The target is the Holliday junction resolvase RuvC from Azospirillum.

Target sequence: MTHRIVLALDVGTALGWAVQRADGSVESGRVELSKGNRQGVRLHAFRVWLVDQLTRLGDIDTIIWEHAFRQPGAANEVHHNLVGVLLDFAERNRIIDYHSVDVKALKGFATGNGNADKDAMVAAARAAGYAVRSHDEADAVHLLRYETSGRRVADLPRLHEARRKRQQQAKRRRAANQNQRATAA

Starting binder sequence: MTRRERIRRAAEDSRGFLEREARRTGLSFSAFLRLVAEYIREFPDEVYEFAGEYLSYEDALEVLEELA

Computed backbone of the complex, before any changes:
Amino acid sequence: MTHRIVLALDVGTALGWAVQRADGSVESGRVELSKGNRQGVRLHAFRVWLVDQLTRLGDIDTIIWEHAFRQPGAANEVHHNLVGVLLDFAERNRIIDYHSVDVKALKGFATGNGNADKDAMVAAARAAGYAVRSHDEADAVHLLRYETSGRRVADLPRLHEARRKRQQQAKRRRAANQNQRATAA
Amino acid sequence: MTRRERIRRAAEDSRGFLEREARRTGLSFSAFLRLVAEYIREFPDEVYEFAGEYLSYEDALEVLEELA
């Protein structure tokens, strides 16, 4: 089974997430990044969460998120600051296949209605066979569905090269860890 | 429309676009197509899009052969 490992995110203080693994299996959930904490605490929590996902998944080929102006002002600032952490994380890990999806495009894909409400998005995710528990999780699942509906082939050469470099780095890290364990034993 | 006709049409409809993308990357068209095929072989369970056609792994590789 050989699928891309895809991380889809509804970026906010309540983070919806969905993942496709290499075997094609899908998992999704929701996590609270910060409950009224300082912005720096929230950004750090997101960075830690991203590292944890990369560790448990082993690799990430593609990152997709929803591009939305949720509200003018503070909410928009929070969204963009978190996206900044996401982009830095991706580049540091040679994950160069990342992009956002417009809110109306996502809703149109998911439901046939670019102005679908939260209940319609949850219902559409459940109709597609996903046992989502929140609208944040539903949106992340739809982002995953959007990304995996078909690959455009034009970018594949550069994505192939970046993937080979990530795999080489991972191989070197595993070899170093095995030497450390062998030396310690 | 037959499978072979779909493949030929997908190749015809995507050729100009893919040739432009190869030039943008600085690769010969044949080198570009080889790298695309290498990636597709890494992910045989994915669906690939050529000029609005959504193709399986096997059909996508045949489109690349038609383009070569």

All structures and effects on binding described here are computed, and none has been tested by experiment.

Q: The starting minibinder, our first baseline, has no reliably modeled pose, so its loop residue Phe43 has no known partners. Rate Phe43Asp: helps, hurts, or neutral?

A: It is predicted to hurt. The mutant cannot be placed reliably either, so no contacts explain the cost of trading a ring for a charge.

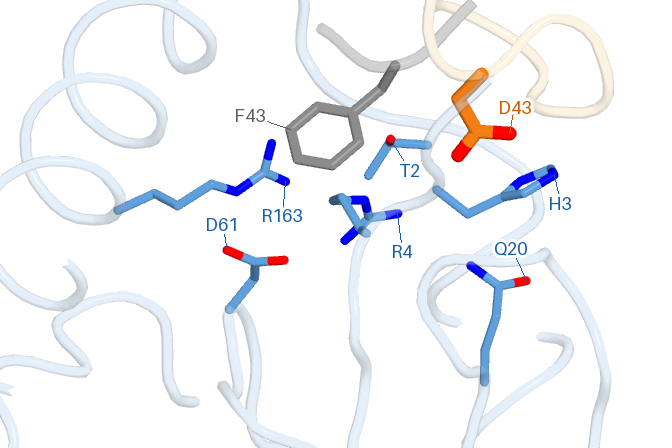
Phe43Asp near target Arg4 and Arg163, with the old side chain gray, the new one orange and target residues blue. In every panel, a dashed line is a polar contact in that particular model; only those that persist from model to model count as bonds in the text.

Q: Binder Glu38, in helix 2, also lacks assignable contacts. What happens to binding in the Glu38Leu + Phe43Thr mutant?

A: It likely goes down. The pose remains uncertain, and the effects of the two mutations cannot be separated.

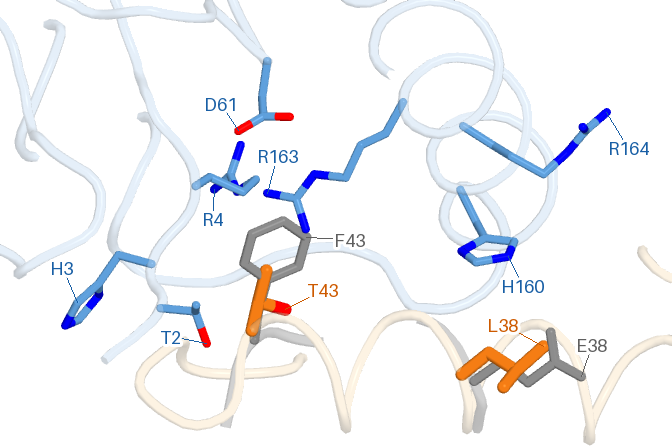
Glu38Leu + Phe43Thr, with target Arg4, His160 and Arg163.

Q: The partners of binder Tyr39 in helix 2 and Glu46 in the loop are likewise unknown. If the baseline acquires Tyr39Arg + Glu46Asn, which way does binding move?

A: Downward, most likely. The pair removes a ring and makes the binder more positive, but without a dependable pose the cause stays open.

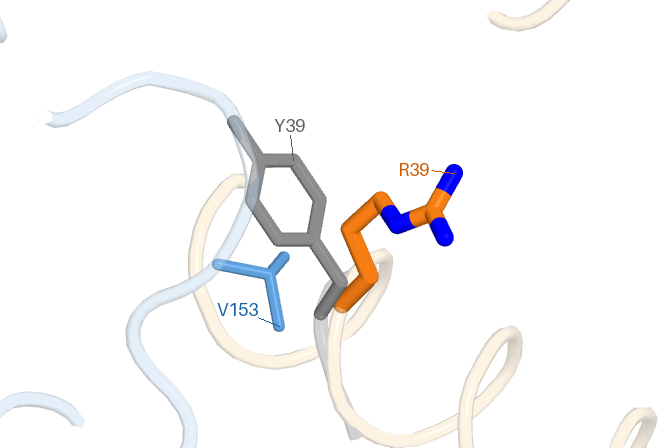
Tyr39Arg near target Val153, with the old binder laid onto the new pose.

Q: Binder Asp45 sits in the same loop, with no established contacts. If we make Asp45Gly, do we lose affinity?

A: No, predicted affinity rises greatly, and this mutant becomes the baseline. The binder now has a clear pose, in which the Gly45 backbone hydrogen bonds to target His3 and to the backbone of target Thr2. Glycine allows backbone angles that other residues resist, which may let the loop fit against the target's N-terminus.

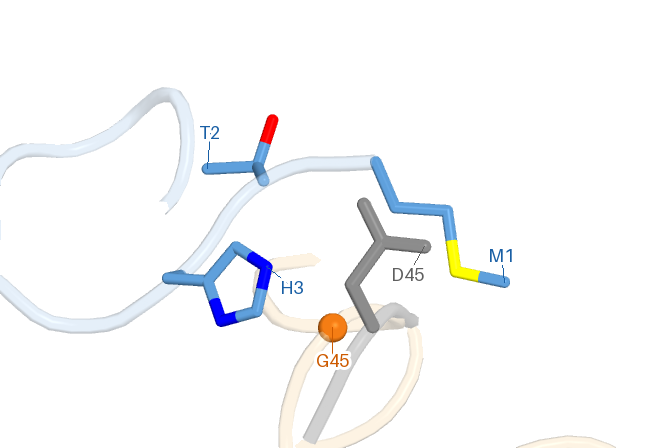
Asp45Gly, with target Met1, Thr2 and His3.

Q: In binder helix 2, Phe32 rests against target Ala154 and Pro157, and Tyr39 against target Leu156 and His160. Where does Phe32Val + Tyr39Leu land relative to the baseline?

A: Far below it in predicted binding, and the pose becomes uncertain. Both replacements are hydrophobic, so greasiness alone seems insufficient. Smaller side chains probably cover less of the target helix, though neither mutation can be blamed individually.

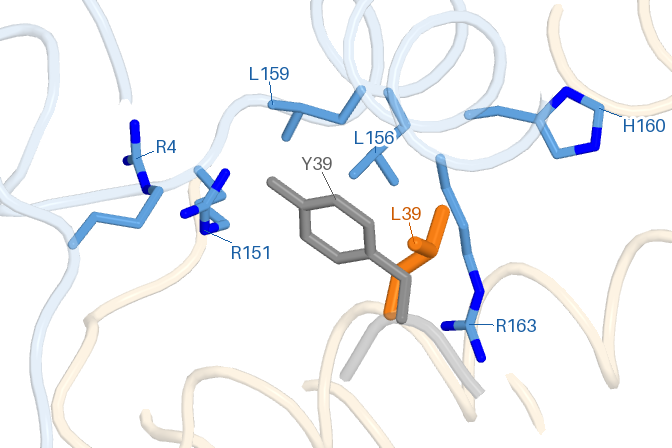
Tyr39Leu, with target Arg151, Leu156 and His160.

Q: Binder Tyr54, in strand 2, lies against target Gly150. Rate Tyr54Arg: helps, hurts, or neutral?

A: It is predicted to help, and joins Asp45Gly in the baseline. Arg54 hydrogen bonds to the backbone of target Ser149. That residue ends a helix, where carbonyl oxygens are often exposed, so a long hydrogen bond donor may suit the spot better than a ring.

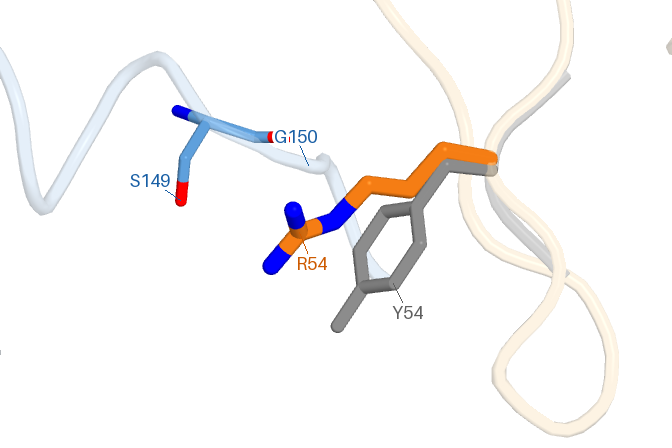
Tyr54Arg, with target Ser149 and Gly150.

Q: Binder Glu46 lies along target Arg4, forms a salt bridge with it, and hydrogen bonds to both its backbone and target Gln20. What happens to binding in the Glu46Tyr mutant?

A: It likely drops steeply, and no dependable pose remains. Tyrosine is bulkier and uncharged, so it presumably cannot replace a carboxylate that pairs with arginine while accepting hydrogen bonds.

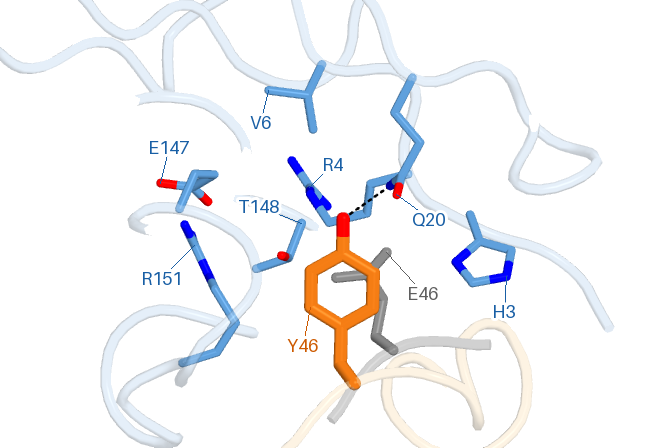
Glu46Tyr, with target Arg4, Gln20 and Arg151.

Q: Binder Glu49, in strand 1, makes a backbone-to-backbone hydrogen bond with target Arg151. Supposing the baseline acquires Glu49Gly, which direction does binding move?

A: Sharply downward, most likely. The hydrogen bond survives, so the contacts do not explain the loss. One possibility is that glycine's flexibility destabilizes the strand that presents this bond.

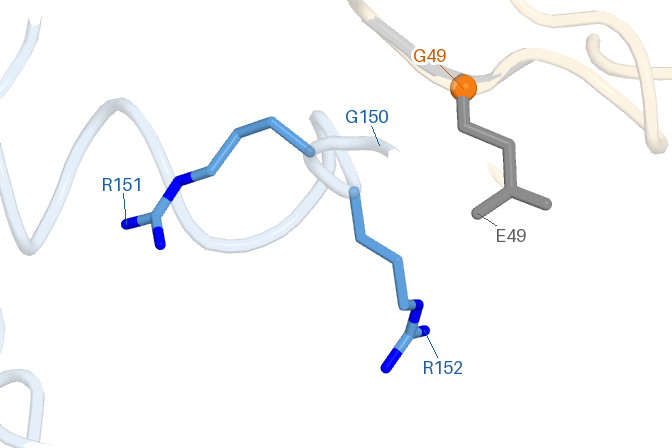
Glu49Gly, with target Gly150, Arg151 and Arg152.

Q: Binder Glu21, in helix 1, touches target Ala154, while binder Tyr39 meets target Leu156 and His160. If we make Glu21Lys + Tyr39Lys, do we lose affinity?

A: Yes, predicted affinity falls a long way, and the binder can no longer be placed reliably. Losing the ring and adding positive charge near an arginine-rich surface could both contribute, but the pair does not tell us which matters more.

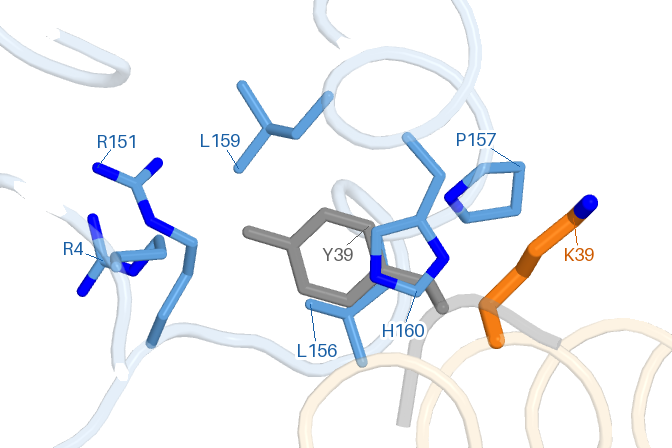
Tyr39Lys, with target Arg151, Leu156 and His160.

Q: In the baseline, binder Phe43 nestles among target Thr2, His3, Arg4 and Arg163. Where does Phe43His land by comparison?

A: Far below it, by prediction. His43 still touches both target arginines but loses Thr2 and His3. The larger, nonpolar phenyl ring seems better at bridging the target's N-terminus and helix, which is consistent with the earlier mutants carrying aspartate or threonine here.

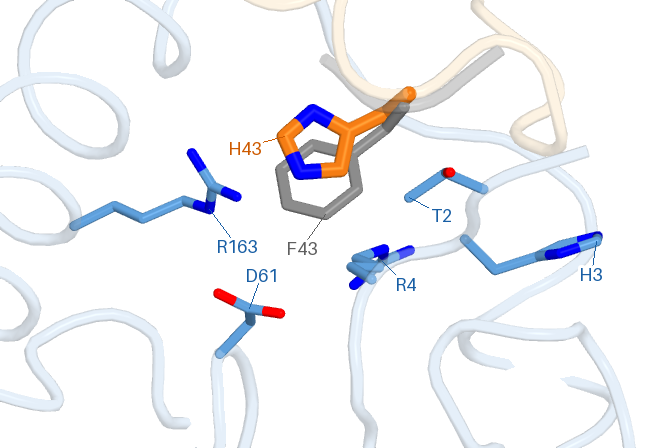
Phe43His, with target Thr2, His3, Arg4 and Arg163.

Q: Binder Tyr39 leans on target Leu156 and His160. Rate Tyr39Arg on its own: helps, hurts, or neutral?

A: It hurts predicted binding badly. Arg39 keeps both partners and reaches target Leu159, but its charge sits close to target Arg163. Binder Phe32, Val36 and Glu38 also lose their packing against target Ala154, Leu156 and His160, respectively. Removing the ring, perhaps compounded by repulsion, appears to unsettle helix 2.

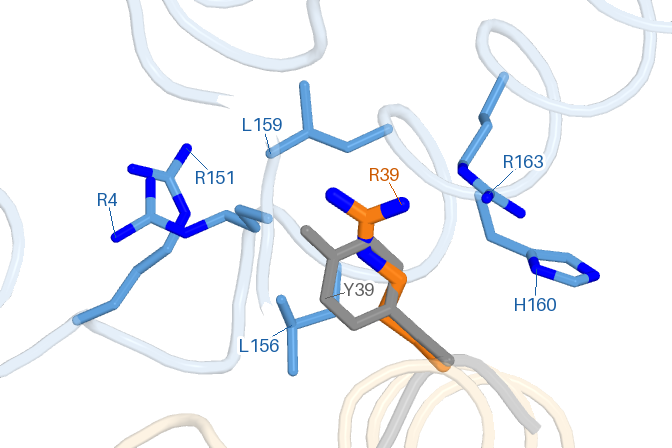
Tyr39Arg, with target Leu156, Leu159, His160 and Arg163.

Q: Binder Phe43 contacts target Thr2, His3, Arg4 and Arg163, and its neighbor Pro44 covers target Met1 and Thr2. What happens to binding in the Phe43Leu + Pro44Leu mutant?

A: It likely goes far down. The binder adopts a different pose, with Leu43 against target Arg151 and Leu44 lacking a consistent partner. The loop probably depends on the shapes of its side chains, though the two mutations are not separated here.

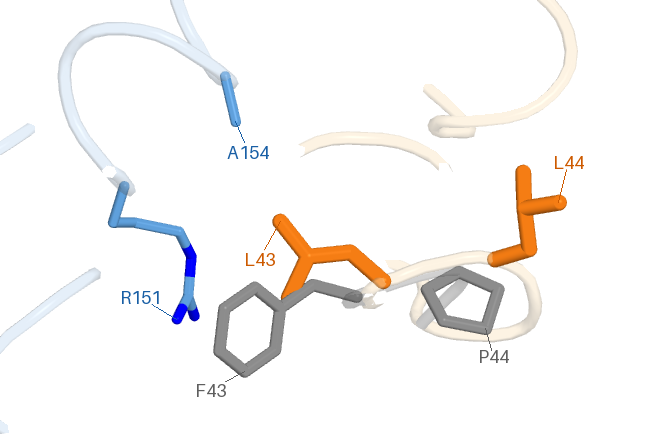
Phe43Leu + Pro44Leu near target Arg151 and Ala154, with the old binder laid onto the new pose.

Q: Binder Pro44 sits against target Met1 and Thr2. If the baseline acquires only Pro44Lys, which way does binding move?

A: Strongly downward, most likely. Lys44 makes a backbone-to-backbone hydrogen bond with target Thr2, but the proline's packing disappears, as does the bond from binder Glu46 to target Gln20. Proline may hold the loop in shape, something neither lysine nor leucine would do as well.

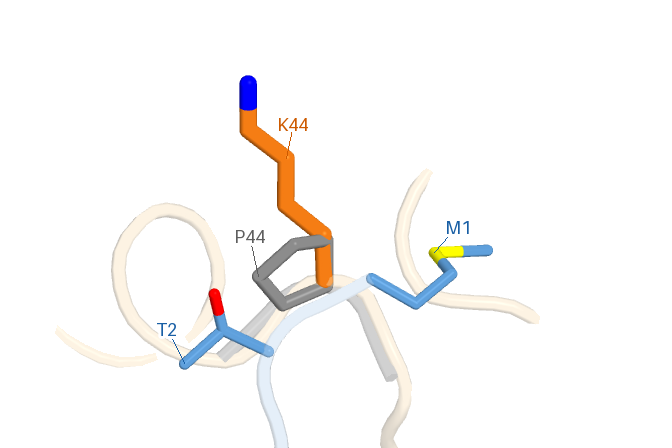
Pro44Lys, with target Met1 and Thr2.

Q: Tyr39Asp puts a negative charge where the binder's ring meets target Leu156 and His160. If we make it, do we lose affinity?

A: Yes, predicted affinity falls heavily. Asp39 keeps those contacts and forms salt bridges with target Arg151 and Arg163, while binder Glu38 stops packing against target His160. Since either charge fares poorly here, the broad aromatic surface is probably what counts. The salt bridges may not repay the cost of stripping water from aspartate.

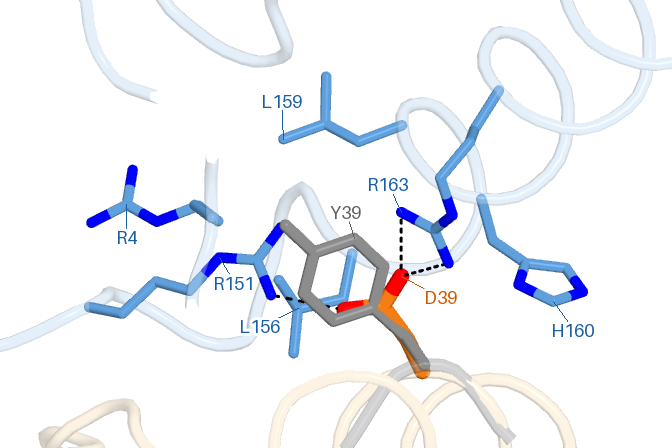
Tyr39Asp, with target Arg151, Leu156, His160 and Arg163.

Q: Binder Thr25, in helix 1, makes no lasting contact with the target, while Val36, in helix 2, touches target Val153, Leu156 and Pro157. Where does Thr25Arg + Val36Ile land relative to the baseline?

A: Above it in predicted binding, so both mutations are kept. Arg25 hydrogen bonds to the backbone of target Ala154 and forms a salt bridge with target Asp155. Ile36 retains target Val153 and Pro157 but not Leu156. Binder Glu42 takes over from Glu38 in hydrogen bonding to target His160, and binder Tyr39 and Val47 gain packing against target Arg151 and Ser149, respectively. The gain could come from arginine's reach, a resettling of helix 2, or both.

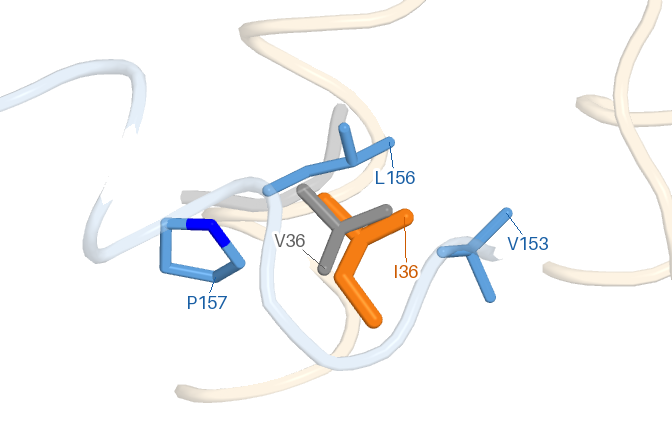
Val36Ile, with target Val153, Leu156 and Pro157.

Q: Binder Phe17, in helix 1, touches target Ala154. Rate Phe17Trp: helps, hurts, or neutral?

A: It is predicted to hurt, so Phe17 stays. Trp17 touches the same alanine, and the contacts offer no explanation. The larger ring may be harder to accommodate while gaining no new partner.

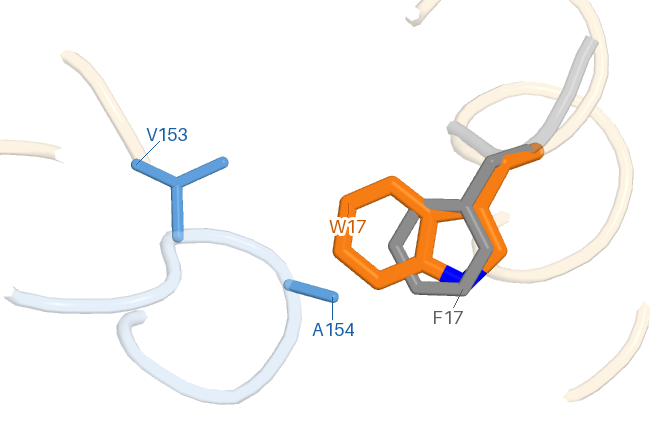
Phe17Trp, with target Val153 and Ala154.

The best design overall carries Thr25Arg + Val36Ile + Asp45Gly + Tyr54Arg. It has a confidently modeled interface and is predicted to bind far better than the start.

Final binder sequence: MTRRERIRRAAEDSRGFLEREARRRGLSFSAFLRLIAEYIREFPGEVYEFAGERLSYEDALEVLEELA

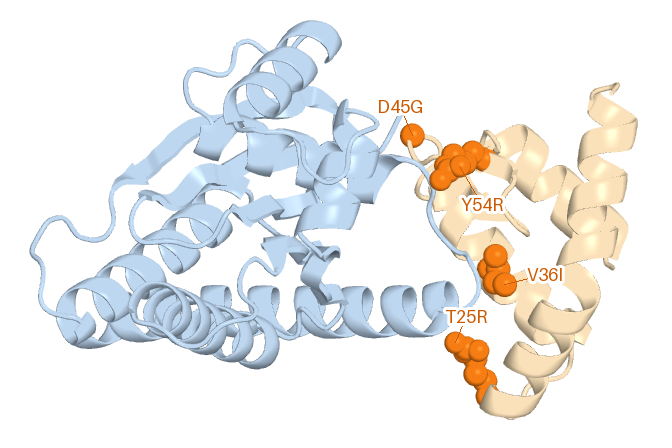
The final complex, with the target pale blue, the binder pale orange and side chains that differ from the start as orange spheres.

The predictions favor a binder that holds both the target's N-terminus and its stretch from Ser149 to Arg163. In the binder's loop, they favor a nonpolar ring at 43, proline at 44, glycine at 45, and a carboxylate at 46 to engage target Arg4 and Gln20. In helix 2, they favor aromatic Phe32 and Tyr39 with a branched hydrophobic residue at 36, together covering target Val153, Ala154, Leu156, Pro157 and His160. Binder Val47 and Glu49 pair their backbones with that of target Arg151. Arginine suits position 54, where it reaches the target backbone, and perhaps 25, although that mutation is only seen alongside Val36Ile.

The same predictions argue against a charge of either sign at binder position 39, smaller or more polar residues at 43, replacing Pro44 or Glu46, glycine at 49 and tryptophan at 17. New polar contacts appear most useful when they leave the central packing and the loop's shape intact.